Reshaping a minibinder for a dihydroorotase

The target is dihydroorotase from Flavobacteriaceae.

Target sequence: MKNVILIVVFALFSLNLEAQQQKTGIENDVKVGTMLTINKPSTQEYMHIQFPRRNIIIKRGGIVNMNNISGKEVVVSKIGENRKGVVVVTLKRADGRKFFNSFPIVKANLNDALAAGELVL

Starting binder sequence: SFEEEKKKYPGLSERGVMFRYLRSKLQRQLDGGGDARELQRLVLELLKKVDDKEWQKIFLSSIEVILERKAKRNPDFKETLERFRAFKAAQLQ

In silico complex, binder last:
Amino acid sequence: MKNVILIVVFALFSLNLEAQQQKTGIENDVKVGTMLTINKPSTQEYMHIQFPRRNIIIKRGGIVNMNNISGKEVVVSKIGENRKGVVVVTLKRADGRKFFNSFPIVKANLNDALAAGELVL
Amino acid sequence: SFEEEKKKYPGLSERGVMFRYLRSKLQRQLDGGGDARELQRLVLELLKKVDDKEWQKIFLSSIEVILERKAKRNPDFKETLERFRAFKAAQLQ
């Protein structure tokens, strides 16, 4: 009985977050300091987070390990727009480490990454 | 304590542990009534451990985002939010 009630509460909380995100235009609520989680890629690779290409990571002496990216917390360090007016966020790892031991930031198309489930609030 | 939080996450950098620790402490402070002076003292203590001004701004901004969300749903946090904004502005001059 109690565990069923807890599961229902978690489910309702999750639905409320999704509904609020859809109704309010969640990109308007994201700003410097907002925490996000990198989730699984929407295809075989991330389509809306601008990770550097493998060869560039290697040239910088980095470590190419995409398996460790999913589940990592990031924080918005900057917000901007591209030429088409699409919101682009600059992300830092919340643990203070560099992506692939070599890149302090990555950029993401905020709305597409959220809609595709590649970033999660 | 901060040192106990470091033990939970040995693979995290000091900044990463600090984000997690502050979030945990902030949650406990808000559960206990959201005293603005206690929050500011905690933040000042933690900021002394961060030499990077960009990270200090991100840290303070992340706290502000959390307080804004709380104040939207509970007016009792509006004064805490306003005081924190003034505190943040003073730290970033």

Every structure and outcome here comes from prediction, and none has been measured.

Problem: The binder's loop residue G11 hydrogen-bonds through its backbone to target R97, and S61, in helix 4, rests against target V32. What do G11K and S61D do together?

Solution: The predicted effect is strongly negative, and the variant has no reliable placement on the target. Lysine may repel R97, or aspartate may sit poorly against hydrophobic V32.

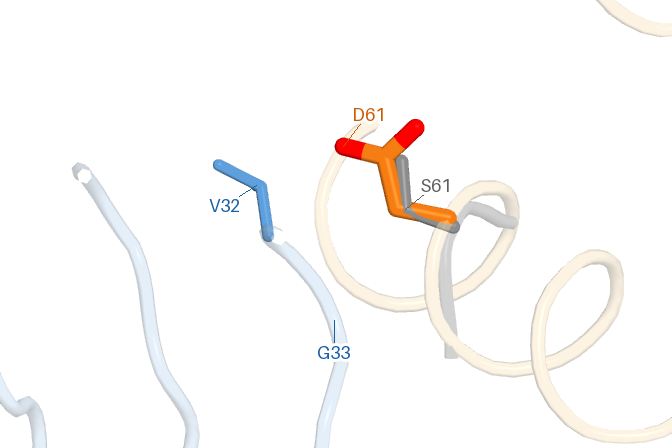
S61D near target V32 and G33, with the old side chain gray, the new one orange and target residues blue. Each close-up shows one of several predicted models, with close polar atoms joined by dashes; some don't hold up in repeat predictions, and the text doesn't count them.

Problem: F19, in helix 2, lies against target A94. How does F19Y fare?

Solution: The prediction is negative. The binder moves, Y19 meets target F10, and binder residues 11 to 13 lose contacts with target D95 and R97. The added hydroxyl may not suit the original nonpolar contact.

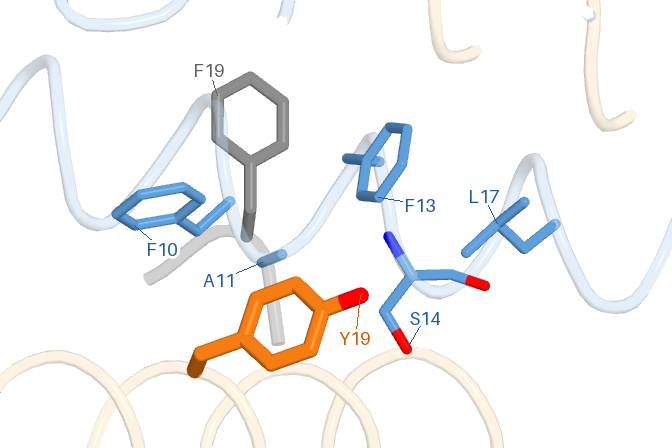
F19Y near target F10, A11 and F13, with the old binder overlaid on the new pose.

Problem: S61 touches target V32, while M18 in helix 2 and D76 in helix 5 have no lasting target contact. What comes of M18L, S61A and D76E?

Solution: The predicted effect is positive, and all three enter the working design. The binder repositions, A61 stays against V32, and F19 gains target V75. Alanine plausibly suits both the helix and its nonpolar partner, though no single replacement can take the credit.

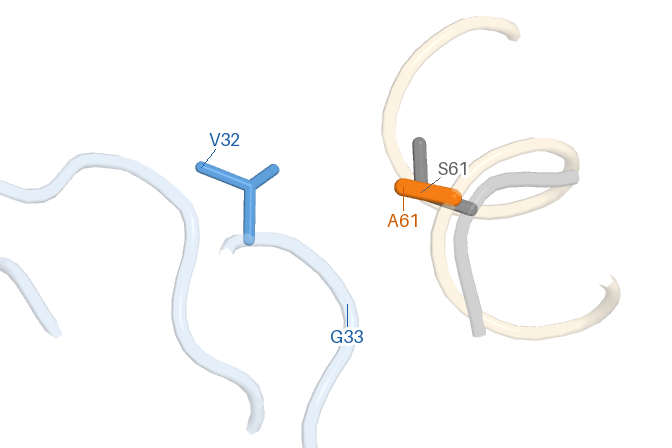
S61A beside target V32 and G33.

Problem: R15 grazes target G96, I58 lies against target V75, S77 and K92, and E68 forms a salt bridge with target K31. What happens with R15Q, I58V and E68Q?

Solution: Together they have a negative predicted effect. Q15 brushes target residues 94 to 96, V58 keeps only V75, Q68 offers K31 a hydrogen bond instead, and F19 loses V75. Thinner packing and the missing charge pair could both contribute.

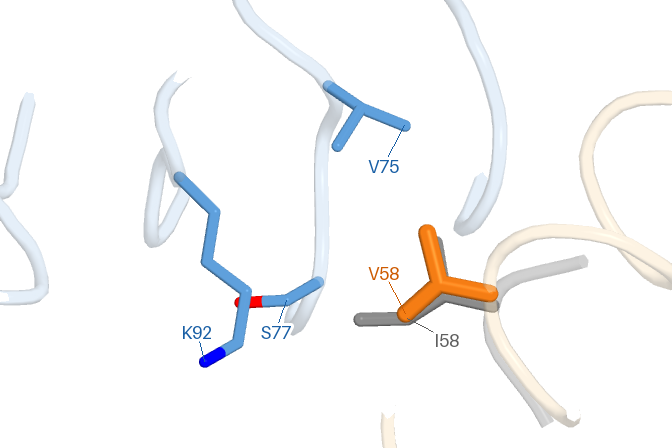
I58V with target V75, S77 and K92.

Problem: L12, in the loop, lightly touches target D95 and R97. What does L12I change?

Solution: This replacement is negative in the prediction. The binder shifts, yet I12 makes the same faint contacts, so they leave the result unexplained.

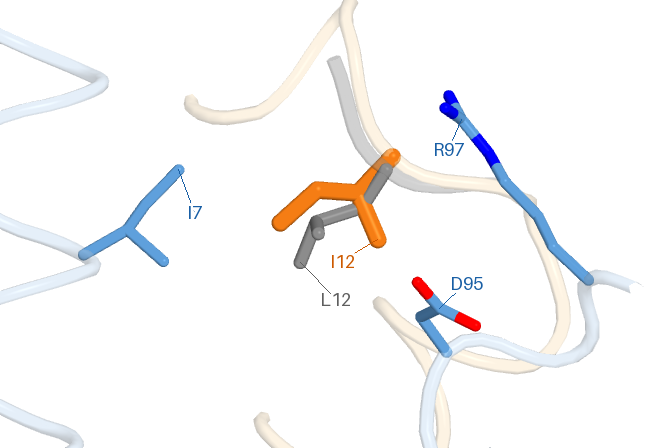
L12I near target I7, D95 and R97, with the old binder overlaid on the new pose.

Problem: With L12 still only skimming target D95 and R97, how does L12D fare?

Solution: The predicted effect is positive, and D12 joins the working design. It forms a salt bridge with R97 and rests against D95 despite their like charges. Binder S13 gains a backbone hydrogen bond to D95 and contact with target G96. This charged target loop seems to prefer an acidic neighbor to a hydrophobic one.

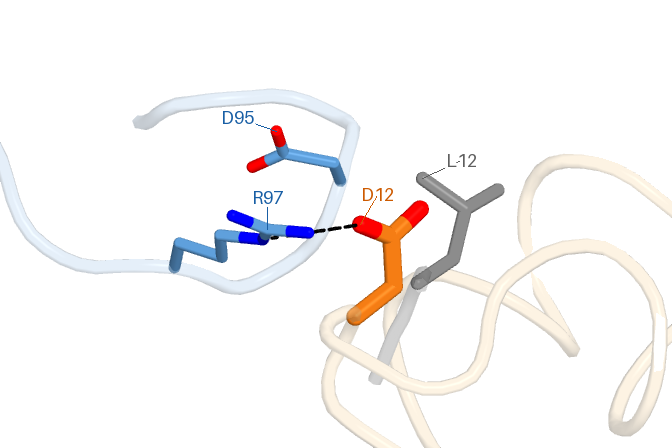
L12D beside target D95 and R97.

Problem: V65, in helix 4, covers target K31, G33 and T34. What follows from V65A?

Solution: The prediction comes out negative. A65 only grazes G33 and T34, probably because a lone methyl group cannot fill the space over that strand.

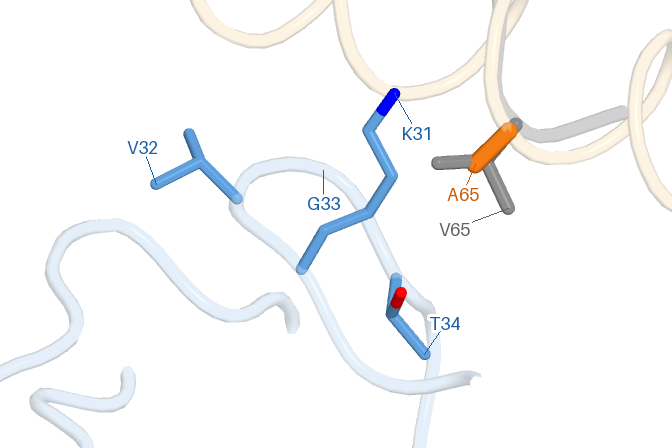
V65A with target residues K31 to T34.

Problem: D51 sits in a binder loop without steady target contact. Does D51E matter?

Solution: Its predicted effect is negative. The binder moves and W55 picks up target G96, but E51 stays off the interface, and the contacts offer no explanation.

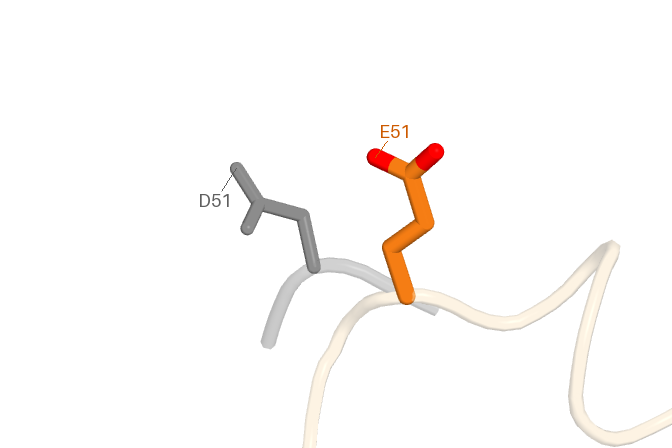
D51E, with no target residue near enough to draw.

Problem: A61 touches target V32, and V65 spans target K31, G33 and T34. What do A61L and V65L do?

Solution: The result is strongly negative, with no dependable binding arrangement predicted. Helix 4 probably runs too close to the target here for two larger side chains, though either alone might be responsible.

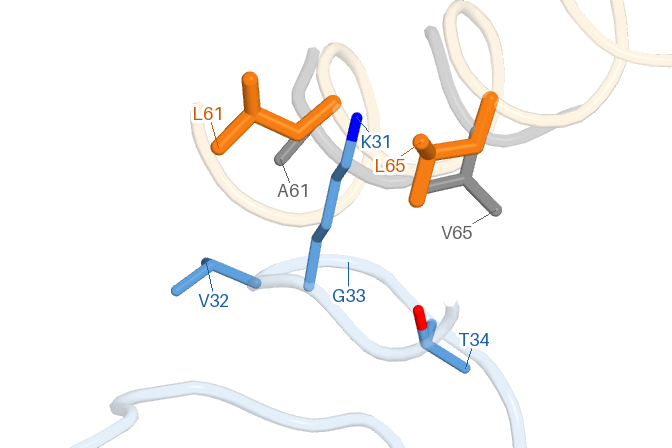
A61L and V65L with target residues K31 to T34.

Problem: Neither Q27, in helix 2, nor D51 holds a target contact. How do Q27R and D51E fare as a pair?

Solution: The predicted effect is negative, as it is for D51E alone. The binder settles differently, but neither new residue engages the target, leaving the cause unclear.

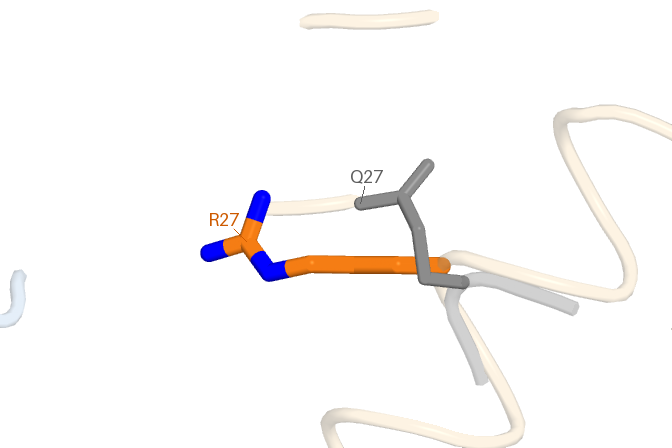
Q27R, with the old binder overlaid on the new pose and no target residue near enough to draw.

Problem: G16, in helix 2, skims target A94, D95 and G96. In helix 4, E54 lies against target K92, and R69 brushes target T34 and L121. What comes of G16Q, E54I and R69A?

Solution: The prediction is strongly negative and yields no trustworthy complex. Glutamine may crowd the target loop, and isoleucine removes a favorable charge near K92, but the three effects cannot be separated.

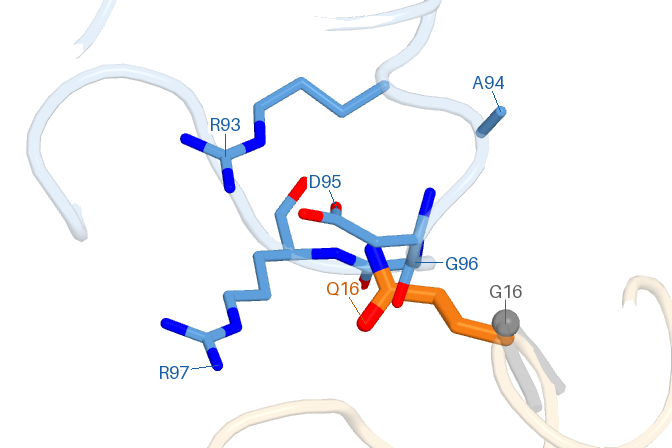
G16Q near target residues R93 to R97, with the variant overlaid on the earlier pose.

Problem: Q27 and helix 4's I63 both lack steady target contacts. What happens with Q27R and I63S?

Solution: Here the predicted effect is positive, and the working design takes both. Neither new residue engages the target, but binder E64 gains a salt bridge with target K31 and W55 reaches target G96, while R23 loses its bridge to target E73. The benefit may come indirectly from how the helices settle, and neither replacement is tested alone.

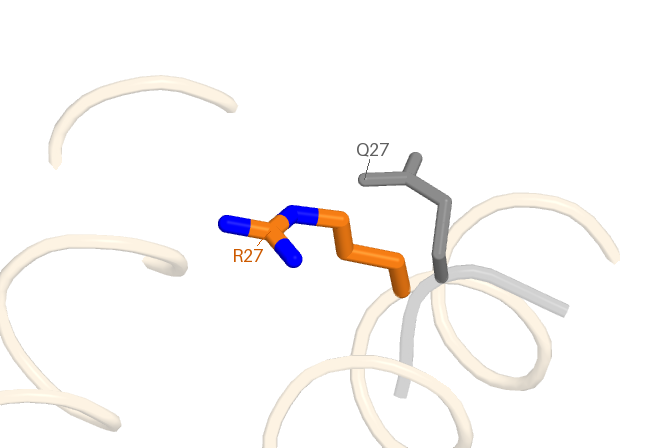
Q27R, with no target residue near enough to draw.

Problem: G16 lightly contacts target A94, D95 and G96. What does G16L do by itself?

Solution: It is strongly negative in the prediction. L16 presses against target E73 and D95. Binder S13 and R15 gain packing with D95, but D12 loses it and G11 loses its bond to target R97. A bulky side chain here probably wedges the two loops out of alignment.

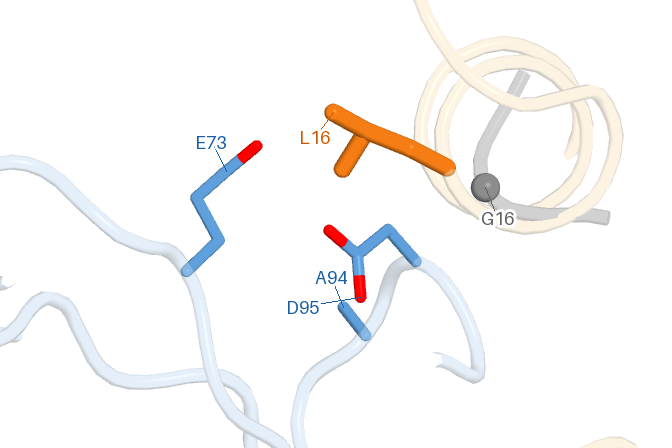
G16L near target E73, A94 and D95, with the old binder overlaid on the new pose.

Problem: G11 uses its backbone to hydrogen-bond with target R97. How does G11D fare?

Solution: The predicted effect is about neutral, so the working design keeps glycine. D11 preserves the bond, as a backbone contact allows, although binder S13 loses one to target G96.

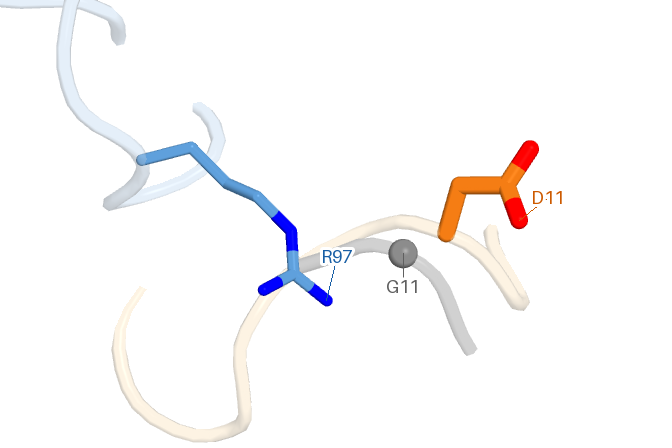
G11D beside target R97.

Problem: R23, in helix 2, rests on target M35, and V65 covers target K31, G33 and T34. What follows from R23V and V65M?

Solution: A strongly negative effect is predicted. V23 scarcely reaches M35, and M65 only brushes G33 and T34. Binder S13 lets go of target G96, and E64 loses its bridge to K31. Valine may be too short at 23, and flexible methionine a poor fit at 65.

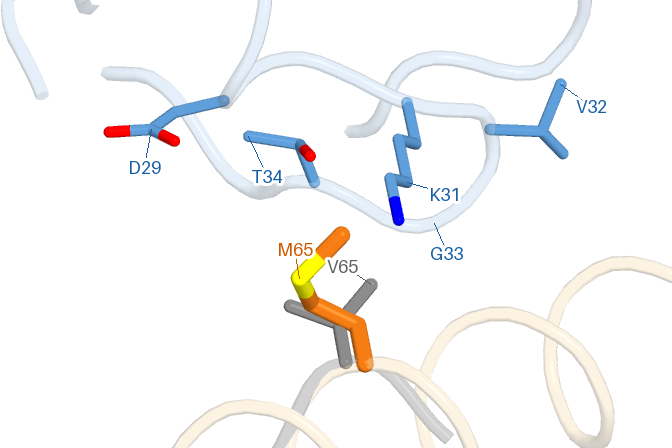
V65M with target D29 and residues K31 to T34.

Problem: G16 skims target residues 94 to 96, while F19 nestles against target M35, V75 and A94. What do G16V and F19S do?

Solution: The pair's predicted effect is strongly negative. The binder relocates, putting V16 on target D29 and S19 on target L121, and the G11 bond and D12 packing disappear. Added bulk at 16 and the loss of the aromatic ring are both plausible causes.

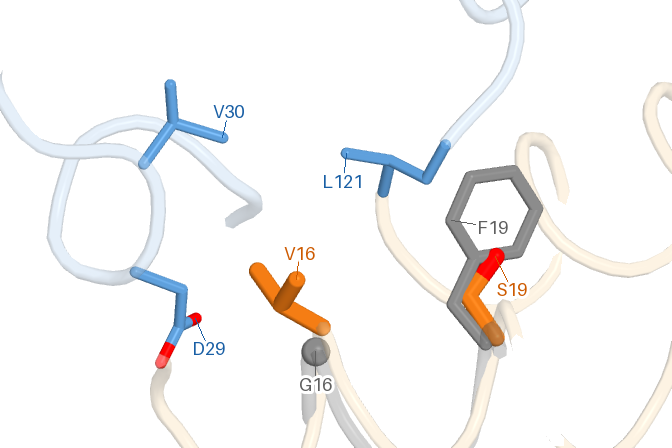
G16V and F19S near target D29, V30 and L121, with the old binder overlaid on the new pose.

Problem: D12 lies against target D95, with their like charges close together. What does D12E change?

Solution: The prediction is essentially unchanged, and D12 stays. E12 still touches D95 without the close approach of charges, but binder S13 loses its hydrogen bond to target G96. The two effects may cancel.

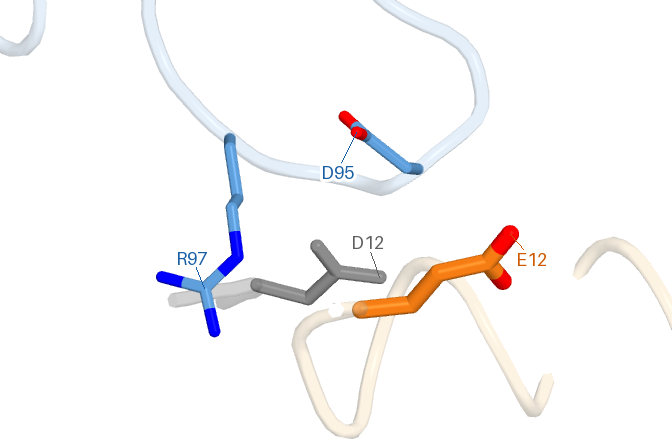
D12E beside target D95 and R97.

Problem: K72, in helix 4, forms a salt bridge with target D29 in the starting design but has no steady contact in the working design. What comes of K72G?

Solution: The predicted effect is roughly neutral, and lysine is retained. G72 makes no lasting contact either, suggesting that this position now contributes little.

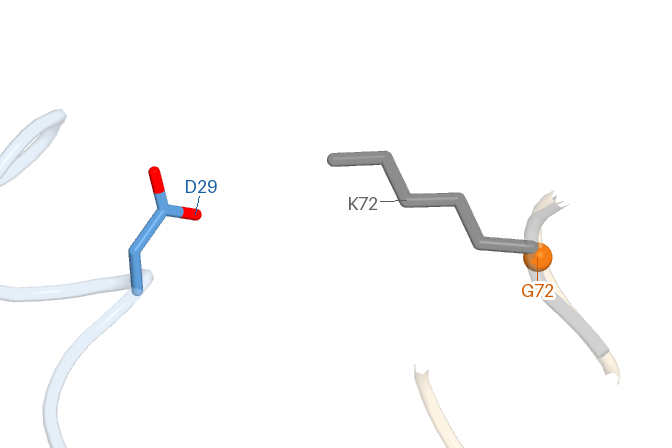
K72G near target D29.

The best design overall carries L12D, M18L, Q27R, S61A, I63S and D76E. Its predicted improvement over the start is large, and its interface is modelled with confidence.

Final binder sequence: SFEEEKKKYPGDSERGVLFRYLRSKLRRQLDGGGDARELQRLVLELLKKVDDKEWQKIFLASSEVILERKAKRNPEFKETLERFRAFKAAQLQ

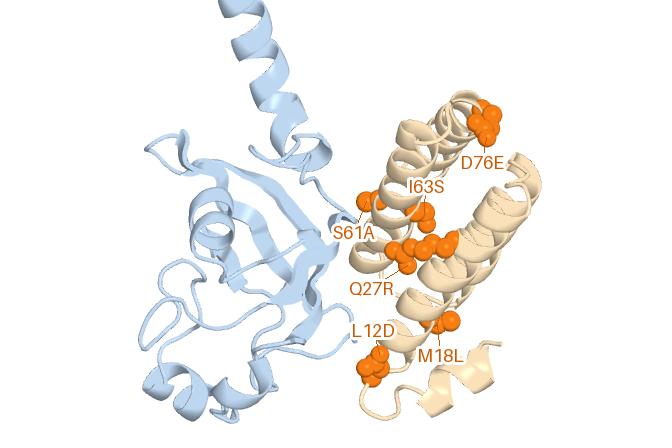
The whole final complex, with the target pale blue, the binder pale orange and side chains that differ from the start as orange spheres.

Against this target, the predictions favor a binder that stays close to the target loop from A94 to R97. That means backbone hydrogen bonds from binder G11 and S13, an acidic residue at 12 rather than leucine or isoleucine, and glycine at 16, where every variant with a larger residue fares far worse.

Beside that loop, the models favor phenylalanine at binder position 19, over target M35, V75 and A94, with W55 and I58 covering target V75 and K92. Binder R20 supplies a positive charge for target E73, and the long side chain of R23 reaches target M35.

Along target K31 to T34, the predicted preference is for a small residue at binder position 61, a serine at 62 to hydrogen-bond with the G33 backbone, valine at 65, and glutamates at 64 and 68 to pair with K31. The predictions argue against tyrosine at 19, against alanine at 65 and, less certainly because those replacements come in combination, against extra bulk at 61 or 65.